# Design review: a minibinder for a Vampirovibrio cyclic nucleotide-binding domain

The target was a cyclic nucleotide-binding domain-containing protein from Vampirovibrio.

Target sequence: MMDKVIQHFGKGETIFPEGTKGDRIYRIISGEVLICKKGVQGKTIPITKLGEGEIFGEMYLFDGSGSRSASVVAASDLKVEVYFEDEIQAELINAPPEVQQMLTSFTNRLKNTTGNFASLFKEKMIVELPDGTMKVVDGQ

Starting binder: NKRGRFLAIILQSQSKRMKKYLKEMKKMLEEEIEDEDEDEDDEEENEEMEEIIKEEQEEYEILEDKVKKIIKKNQ

Predicted structure:
């Protein structure tokens, strides 16, 4: 049985930078985060926004890399549940092999799609409109 | 609330994220195809990306069906 660990972040805080070692996974209780990738010339490219109930930071564990594949930044005041790697591994030991394979498959597909997405939007930015929708615009 | 359900929550979140990515990629590709400046290289790249999106959509649908069955079993 996992005990819940709660953490808070303020708007604009980095939860973790791309390329750092992963040791935990997060679930959003309230607020939003931006998933970001490094672009050319050191620019940060926002890829997508996640909200309440969604999981992030899981890819390092299921892709075998140990490293964060993207940066995650709080897009609002943020409250998250924190799940440490050893707690997740304890659940995986008892999971059917099909579930384990699905976690790996989704992770690999998400990584491929993020790479293809970045190829399409290499010189573009994502902006949030007043109604909350995301729009892609050309950068300079 | 805890046993086995966290892995299902991860799978659901991954599925939702994949759906969002595929939807946005399709939208962006549609905008690029409508570009008036057509040459042989642009057309070939667009066709290759269409095949990639189609393949990923098919794989996503297979995985989504499996996720739904797992969640149903855990309820």
């Amino acid at each position: 049985m996992m005990d819940k660990v709660i953490q808070h972040f303020g708007k604009g805080e980095t939860i973790f930078p791309e390329g750092t070692k992963g040791d935990r996974i997060y679930r959003i209780i309230s607020g939003e985060v931006l998933i970001c990738k490094k672009g050319v010339q050191g620019k940060t490219i926002p890829i997508t926004k996640l909200g309440e109930g969604e999981i992030f930071g899981e890819m390092y564990l299921f892709d075998g890399s140990g490293s964060r594949s993207a940066s995650v930044v709080a897009a609002s005041d943020l409250k998250v549940e924190v799940y440490f790697e050893d707690e997740i591994q304890a659940e995986l030991i008892n999971a059917p092999p099909e579930v384990q394979q699905m976690l790996t498959s989704f992770t690999n597909r998400l990584k491929n799609t993020t790479g293809n997405f970045a190829s399409l939007f290499k010189e573009k930015m994502i902006v949030e409109l007043p109604d909350g929708t995301m729009k892609v615009v050309d950068g300079q | 609330n805890k046993r086995g359900r966290f892995l299902a929550i991860i799978l659901q979140s991954q599925s939702k994220r994949m759906k969002k990515y595929l939807k946005e990629m399709k939208k962006m590709l549609e905008e690029e195809i409508e570009d008036e400046d057509e040459d042989e290289d642009d057309e070939e790249e667009n066709e290759e990306m269409e095949e990639i999106i189609k393949e990923e959509q098919e794989e996503y649908e297979i995985l989504e069906d499996k996720v739904k069955k797992i969640i149903k079993k855990n309820q």

All structures and effects on binding described here were computed predictions, not measurements.

## 1. L11I/R17K

In the binder's first helix, L11 lay against target M102, L103 and F106, while R17 touched target L50 and L110 and formed a salt bridge with E58. The prediction was that L11I/R17K may render the binder less potent at binding than the starting design, which remained the template. The candidate could not be placed reliably on the target, so no contacts explained the loss.

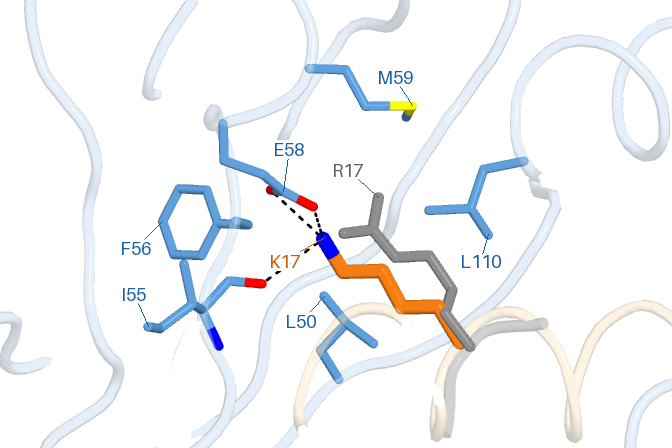
R17K beside target L50, E58 and L110, with the old side chain in gray, the new one in orange and target residues in blue. Throughout, dashed lines are the polar contacts of just the one model drawn; the description keeps to bonds found in a majority of the models.

## 2. G4N/M28F

Binder G4, in the opening loop, had no lasting contact, and M28 rested on target F121. Per the model, G4N/M28F probably did not alter affinity, and the template was kept. N4 grazed target A95 and P96, while F28 met target L120 and V136, apparently trading one hydrophobic contact for comparable ones.

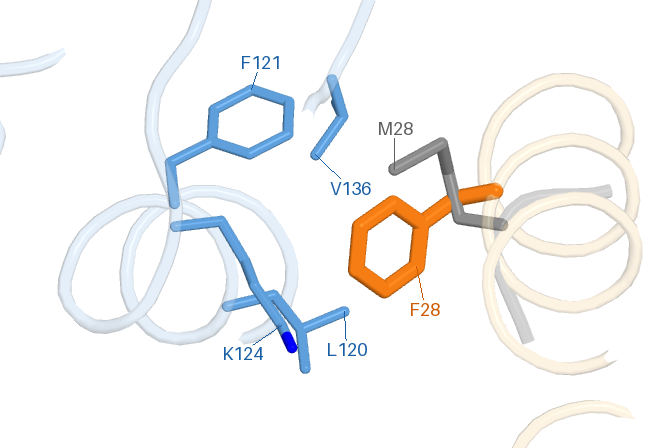
M28F with target L120, F121 and V136.

## 3. I10Y/L63Y

Binder I10 sat among target I55, F62 and L103, and L63, in the second helix, touched target S105 and F106. The predicted affinity of I10Y/L63Y came out far behind the template's. No dependable binding arrangement emerged. A bulky ring with a polar tip may have fitted poorly at either largely nonpolar site, but the swaps were not tested apart.

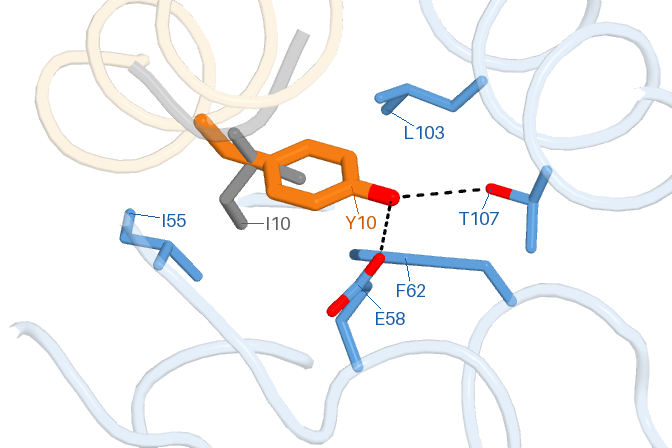
I10Y among target I55, F62 and L103.

## 4. S15F/M25H/E32W

Binder S15 touched target F106, M25 lay on target N116 and F117, and E32 had no consistent partner. With S15F/M25H/E32W made, the binder was expected to bind worse than the template. Its position on the target was too uncertain to show which new ring, if any, was at fault.

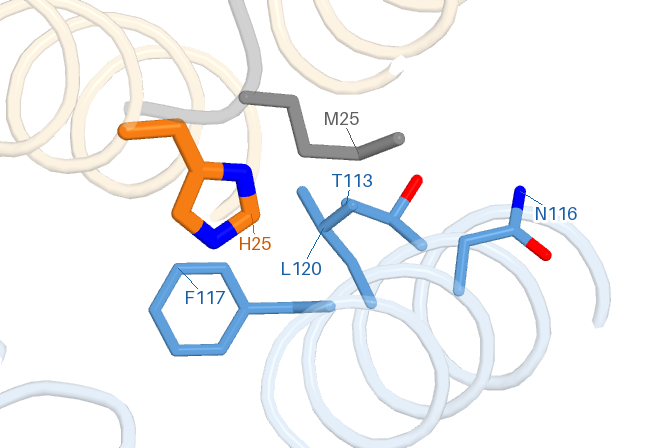
M25H near target T113, N116 and F117.

## 5. S15Q/K20D

Binder S15 bordered target F106, while K20 hydrogen-bonded to the backbone of target K49 and formed a salt bridge with E54. Modelling suggested that S15Q/K20D may leave the binder less potent than the template. Q15 still touched target F106, but D20 lost both lysine interactions and put a negative charge near target E54. Repulsion was a plausible cost, even though binder K16 picked up a salt bridge to that glutamate.

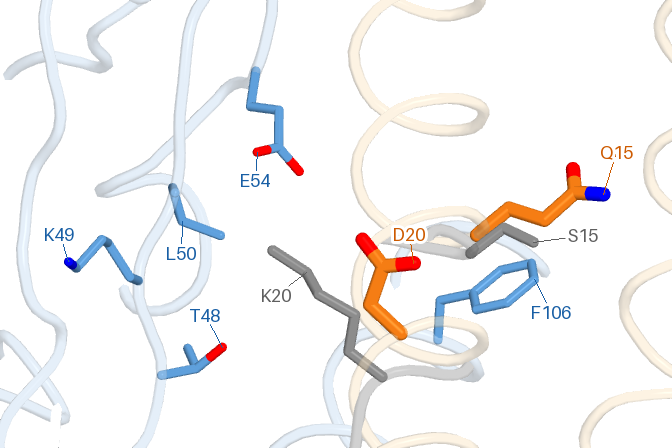
K20D and S15Q with target K49, E54 and F106.

## 6. E56D/E59Y

Binder E56 and E59, on the second helix, both formed salt bridges with target R109. According to the model, E56D/E59Y probably lowered affinity relative to the template. D56 kept its bridge and hydrogen-bonded to target T113, while Y59 lay against target R109 and hydrogen-bonded to S105. The bridge from position 59 disappeared, as did the contact of binder L63 with target S105, and the new bonds perhaps did not compensate.

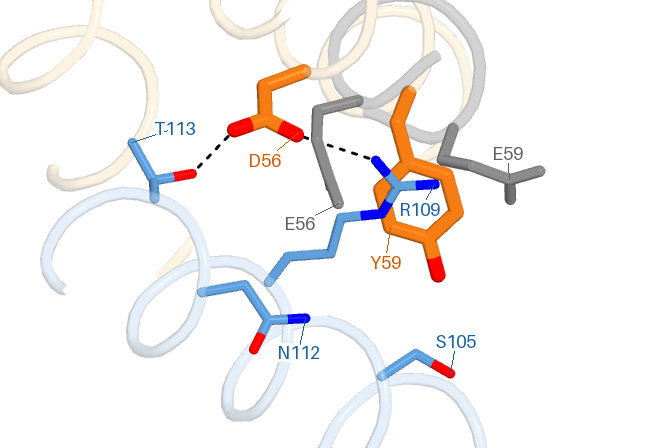
E56D and E59Y with target S105, R109 and T113.

## 7. F6L/I9M

Early in the first helix, binder F6 touched target M2, I55, Y83, I88 and E91, and I9 touched target I55. Set against the template, F6L/I9M came out ahead in computed affinity and became the new template. L6 lay against target Y83 and E91, and M9 spanned target R27 and I55. Binder I10 gained target I25 and E58 while losing F62. A smaller residue at 6 and a longer, flexible one at 9 may together have let the helix settle better.

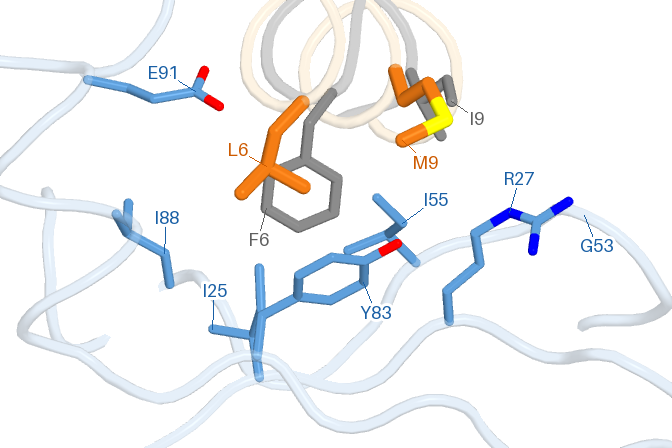
F6L and I9M with target R27, I55, Y83 and E91.

## 8. G4V/L11I/S13V

In this template, binder G4 made a backbone hydrogen bond to target E91, L11 met target M102, L103 and F106, and S13 hydrogen-bonded to the backbone of target I55. With G4V/L11I/S13V, the binder was predicted to bind far worse. No trustworthy complex was obtained. Valine lacks serine's hydrogen-bonding hydroxyl, and L11I had also featured in candidate 1, so both were suspects, though neither was isolated.

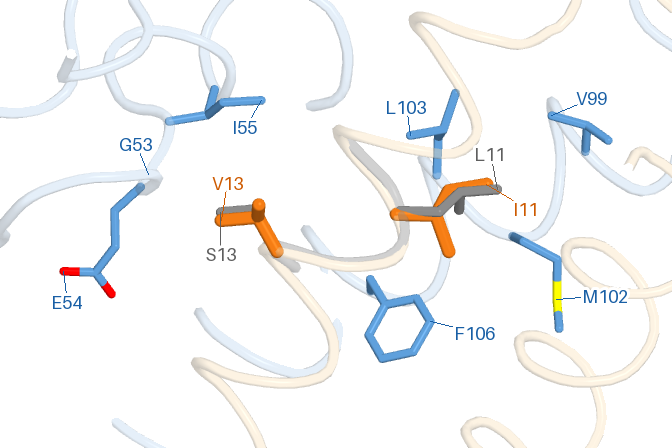
L11I and S13V with target I55, M102, L103 and F106.

## 9. E31R/L63G

Binder E31 had no stable contact, whereas L63 covered target S105 and F106. The calculation indicated that E31R/L63G may make the binder less potent than the template. R31 found no partner either, and G63 only brushed target M102 and F106. Losing leucine's hydrophobic surface, along with glycine's tendency to loosen helices, seemed the likelier cause.

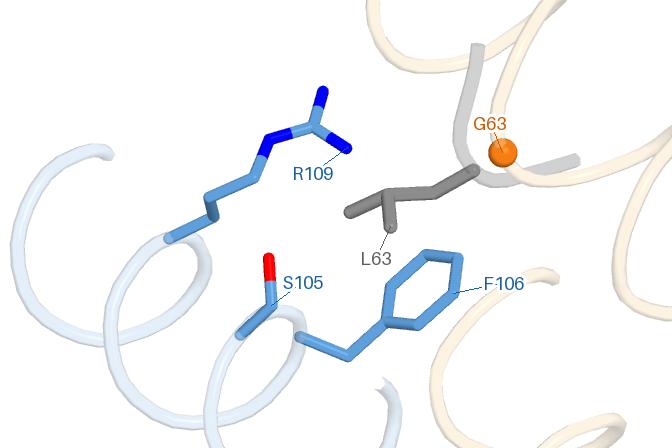
L63G opposite target S105, F106 and R109.

## 10. S15V/R17E

Binder S15 adjoined target F106, while R17 paired with target E58, hydrogen-bonded to the I55 backbone and touched L50 and L110. Per the model, S15V/R17E probably reduced affinity below the template's. V15 and E17 kept the nonpolar contacts, but E17 lost both polar interactions and sat close to the like charge of target E58. As in candidate 5, this acidic patch appeared to disfavor an acidic partner.

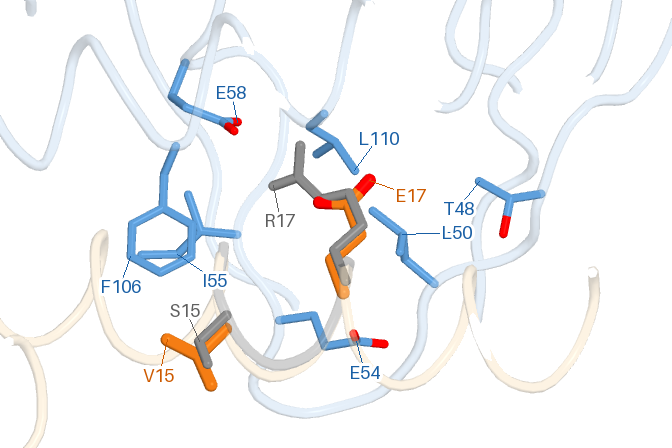
R17E and S15V with target L50, E58, F106 and L110.

## 11. G4Y/M25Q/E59I

Binder G4 bonded through its backbone to target E91, M25 lay on target T113 and F117, and E59 by now scarcely reached target R109. The modelled affinity of G4Y/M25Q/E59I came out ahead, and this candidate became the template. Y4 spread over target E91, A95, P96 and V99, and the backbone of binder residues 5 to 7 hydrogen-bonded to target E91. Q25 stayed on target F117 and bonded to the T113 backbone, while I59 leaned on target R109. The added surface and the glutamate's apparent capping of the first helix may have helped, but no single swap could be credited.

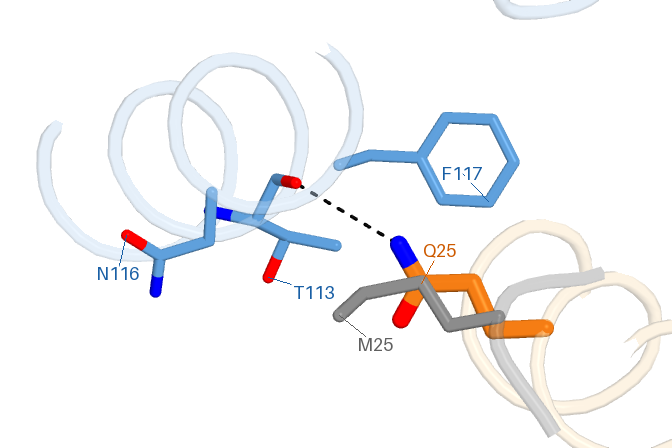
M25Q beside target T113, N116 and F117.

## 12. R17K/E32F/I70T

Binder R17 engaged target L50, I55, E58 and L110, E32 formed a salt bridge with target K124, and I70 touched target V99 and M102. Once R17K/E32F/I70T was made, the binder was expected to bind worse than the template. K17 kept the polar interactions but lost target L110, F32 exchanged its bridge for contact with target K124 and V136, and T70 lost target V99. Thinner hydrophobic contact at 17 and 70 was one possible reason.

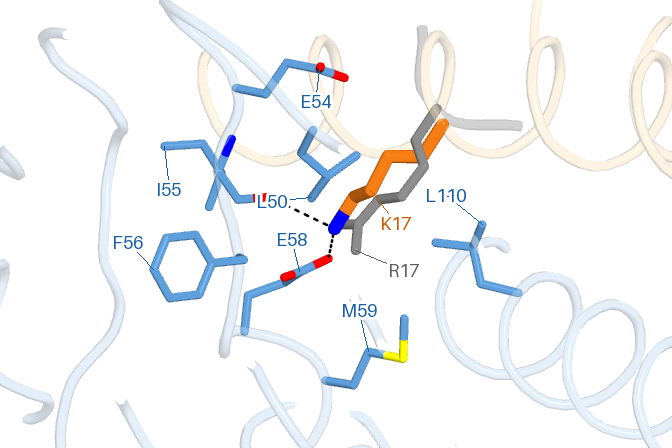
R17K with target L50, I55, E58 and L110.

## 13. Q14Y/I59L/K66A

Binder Q14 hydrogen-bonded to target E58 and T107 beside F106 and L110, I59 touched target R109, and K66 touched target M102. The prediction was that Q14Y/I59L/K66A may render the binder far less potent than the template. Each new residue kept those partners, so direct contacts did not explain the drop. The larger Y14 might have displaced the helix, since binder I10 lost target E58 and binder Y4 lost target E91 and V99.

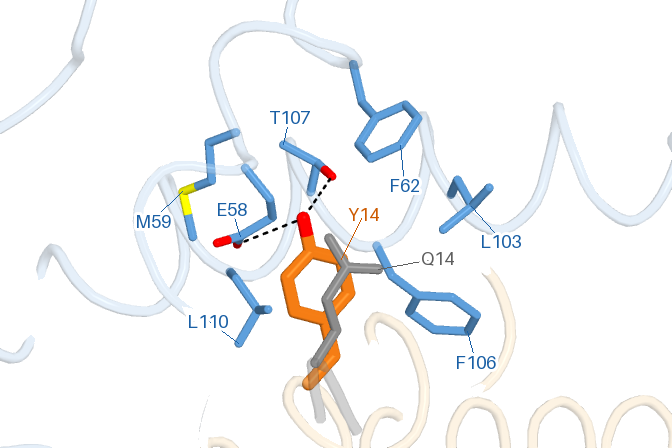
Q14Y among target E58, F106, T107 and L110.

## 14. R5N/Y60F

Binder R5 made a backbone hydrogen bond to target E91, and Y60 touched target F106. By the model's estimate, R5N/Y60F probably left affinity unchanged, and the template stayed. Both interactions survived, suggesting that neither the arginine side chain nor the tyrosine hydroxyl mattered much.

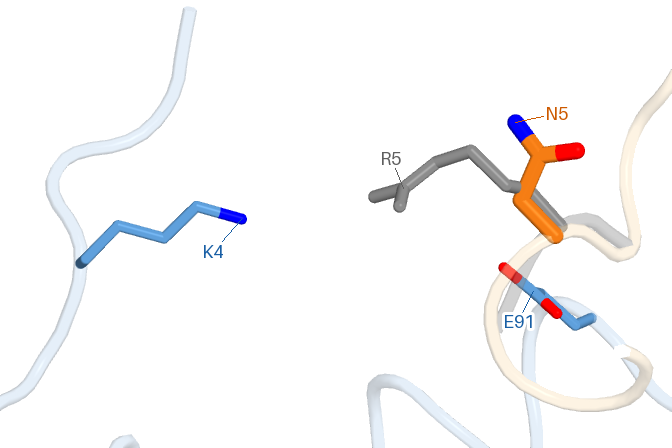
R5N near target K4 and E91.

## 15. S15A/E56S/V67L

Binder S15 touched target F106, E56 paired with target R109, and V67 sat against target M102 and F106. In predicted affinity, S15A/E56S/V67L finished far behind the template. A15 kept its contact, but S56 lost the salt bridge and only skimmed target T113, while L67 hardly reached target M102. The missing charge pair and a poorer fit at 67 could both have contributed.

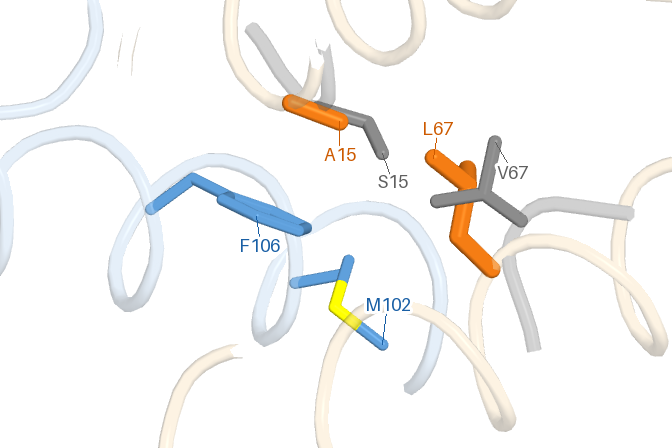
V67L and S15A with target M102 and F106.

## 16. L7F/S15D

Binder L7 nestled among target E91, L92, V99 and L103, and S15 lay beside target F106. With L7F/S15D in place, the binder was computed to bind worse than the template. F7 reached target F62 and A95 but left V99, and D15 made only glancing contact with target F106. The ring may have disturbed nearby packing, or the carboxylate may have suited its aromatic neighbor poorly.

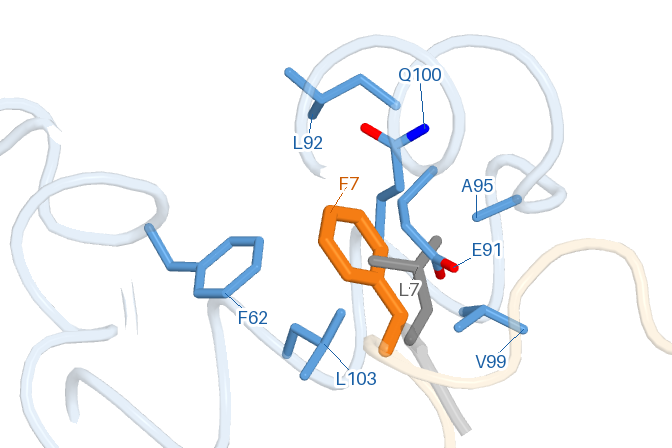
L7F among target F62, L92, A95, V99 and L103.

## 17. L11Q/K20R/I59E

Binder L11 contacted target M102, L103 and F106, K20 bonded to the backbone of target K49, and I59 rested on target R109. Modelling indicated that L11Q/K20R/I59E may yield a less potent binder than the template. R20 and E59 added salt bridges to target E54 and R109, respectively, but Q11 retained only target F106. The extra charge pairs seemingly could not offset a polar residue on this hydrophobic patch.

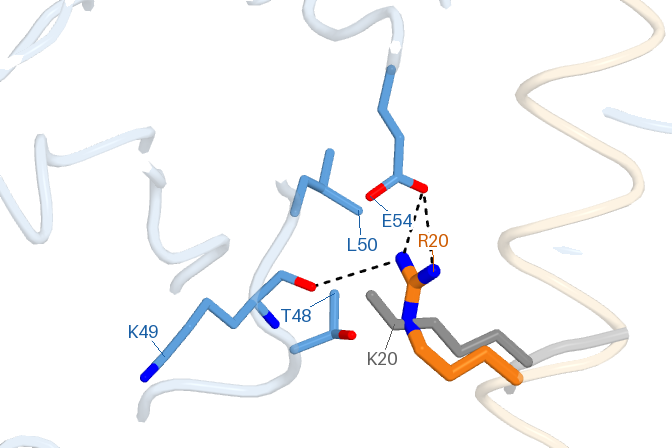
K20R beside target K49 and E54.

## 18. E31W/L63S/K66L

Binder E31 lacked a regular partner, L63 touched target F106, and K66 touched target M102. Per the model, E31W/L63S/K66L probably lowered affinity sharply from the template's. W31 reached target K135 and V136, and S63 and L66 kept their partners, but binder Y4 and L7 both lost target V99. The contacts did not readily explain so large a loss, although a small residue at 63 had also accompanied the decline in candidate 9.

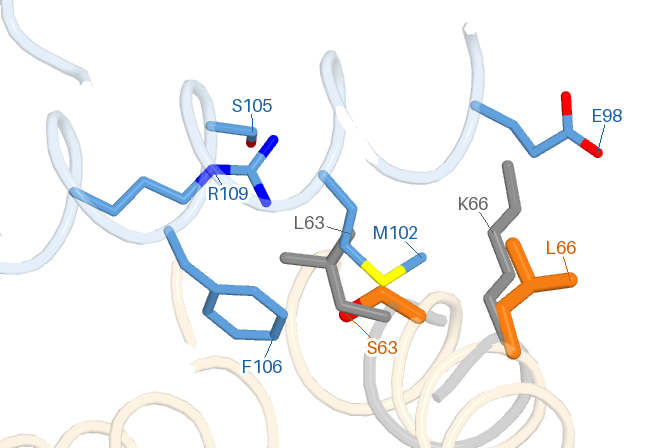
L63S and K66L with target M102, S105 and F106.

## 19. Q25Y/M49L

Binder Q25 touched target F117 and bonded to the T113 backbone, while M49 touched target L120. Against the template, the predicted affinity of Q25Y/M49L came out ahead, and both swaps were kept. Y25 lay across target T113, T114, F117 and F121 and hydrogen-bonded to T114, while L49 moved onto target F117. Fuller coverage of this aromatic patch plausibly outweighed the lost hydrogen bond between binder Q14 and target E58.

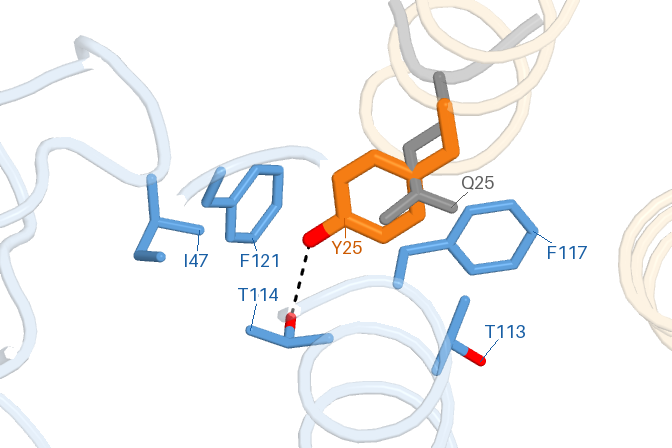
Q25Y with target T113, T114, F117 and F121.

## The best design

Candidate 19 was the best overall. It carried G4Y/F6L/I9M/M25Y/M49L/E59I relative to the starting design and was predicted to bind far better, with a confidently modelled interface.

Final binder: NKRYRLLAMILQSQSKRMKKYLKEYKKMLEEEIEDEDEDEDDEEENEELEEIIKEEQEIYEILEDKVKKIIKKNQ

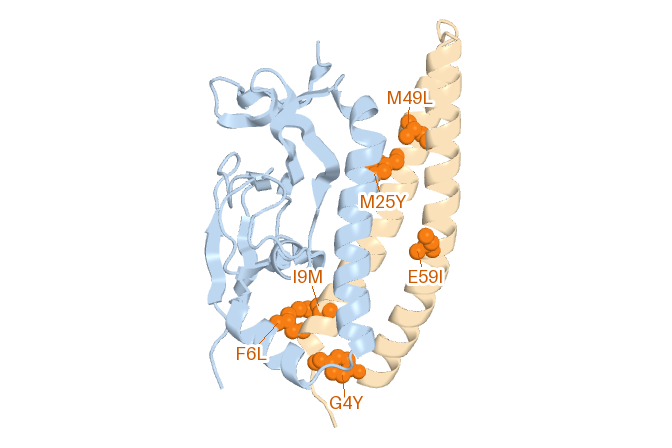
The whole final complex, with the target in pale blue, the binder in pale orange and side chains that differ from the start as orange spheres.

## What this target wants from a binder

Swaps were always tested in groups, so preferences at single positions remained inferences. The predictions favored an aliphatic core, with binder L7, I10, L11, L63, V67 and I70 covering target V99, M102, L103, F106 and their neighbors. Beside it they favored hydrogen bonding from binder S13 and Q14, positive charges at 17 (preferably arginine) and 20 facing target E58 and E54, and an acidic residue at 56 facing target R109.

Predicted gains came around the edges of that core. They involved tyrosine at binder position 4 over target P96 and V99, leucine at 6 with methionine at 9 near target Y83 and I55, isoleucine at 59 on target R109, and tyrosine at 25 with leucine at 49 around target F117.

The predictions disfavored candidates with acids at binder positions 17 or 20, aromatic rings at 7, 10 or 14, serine at 56, leucine at 67, threonine at 70, or any tested replacement of L11, S15 or L63. Overall, they favored preserving the central fit and its charge pairs while extending contact at either end of the first helix.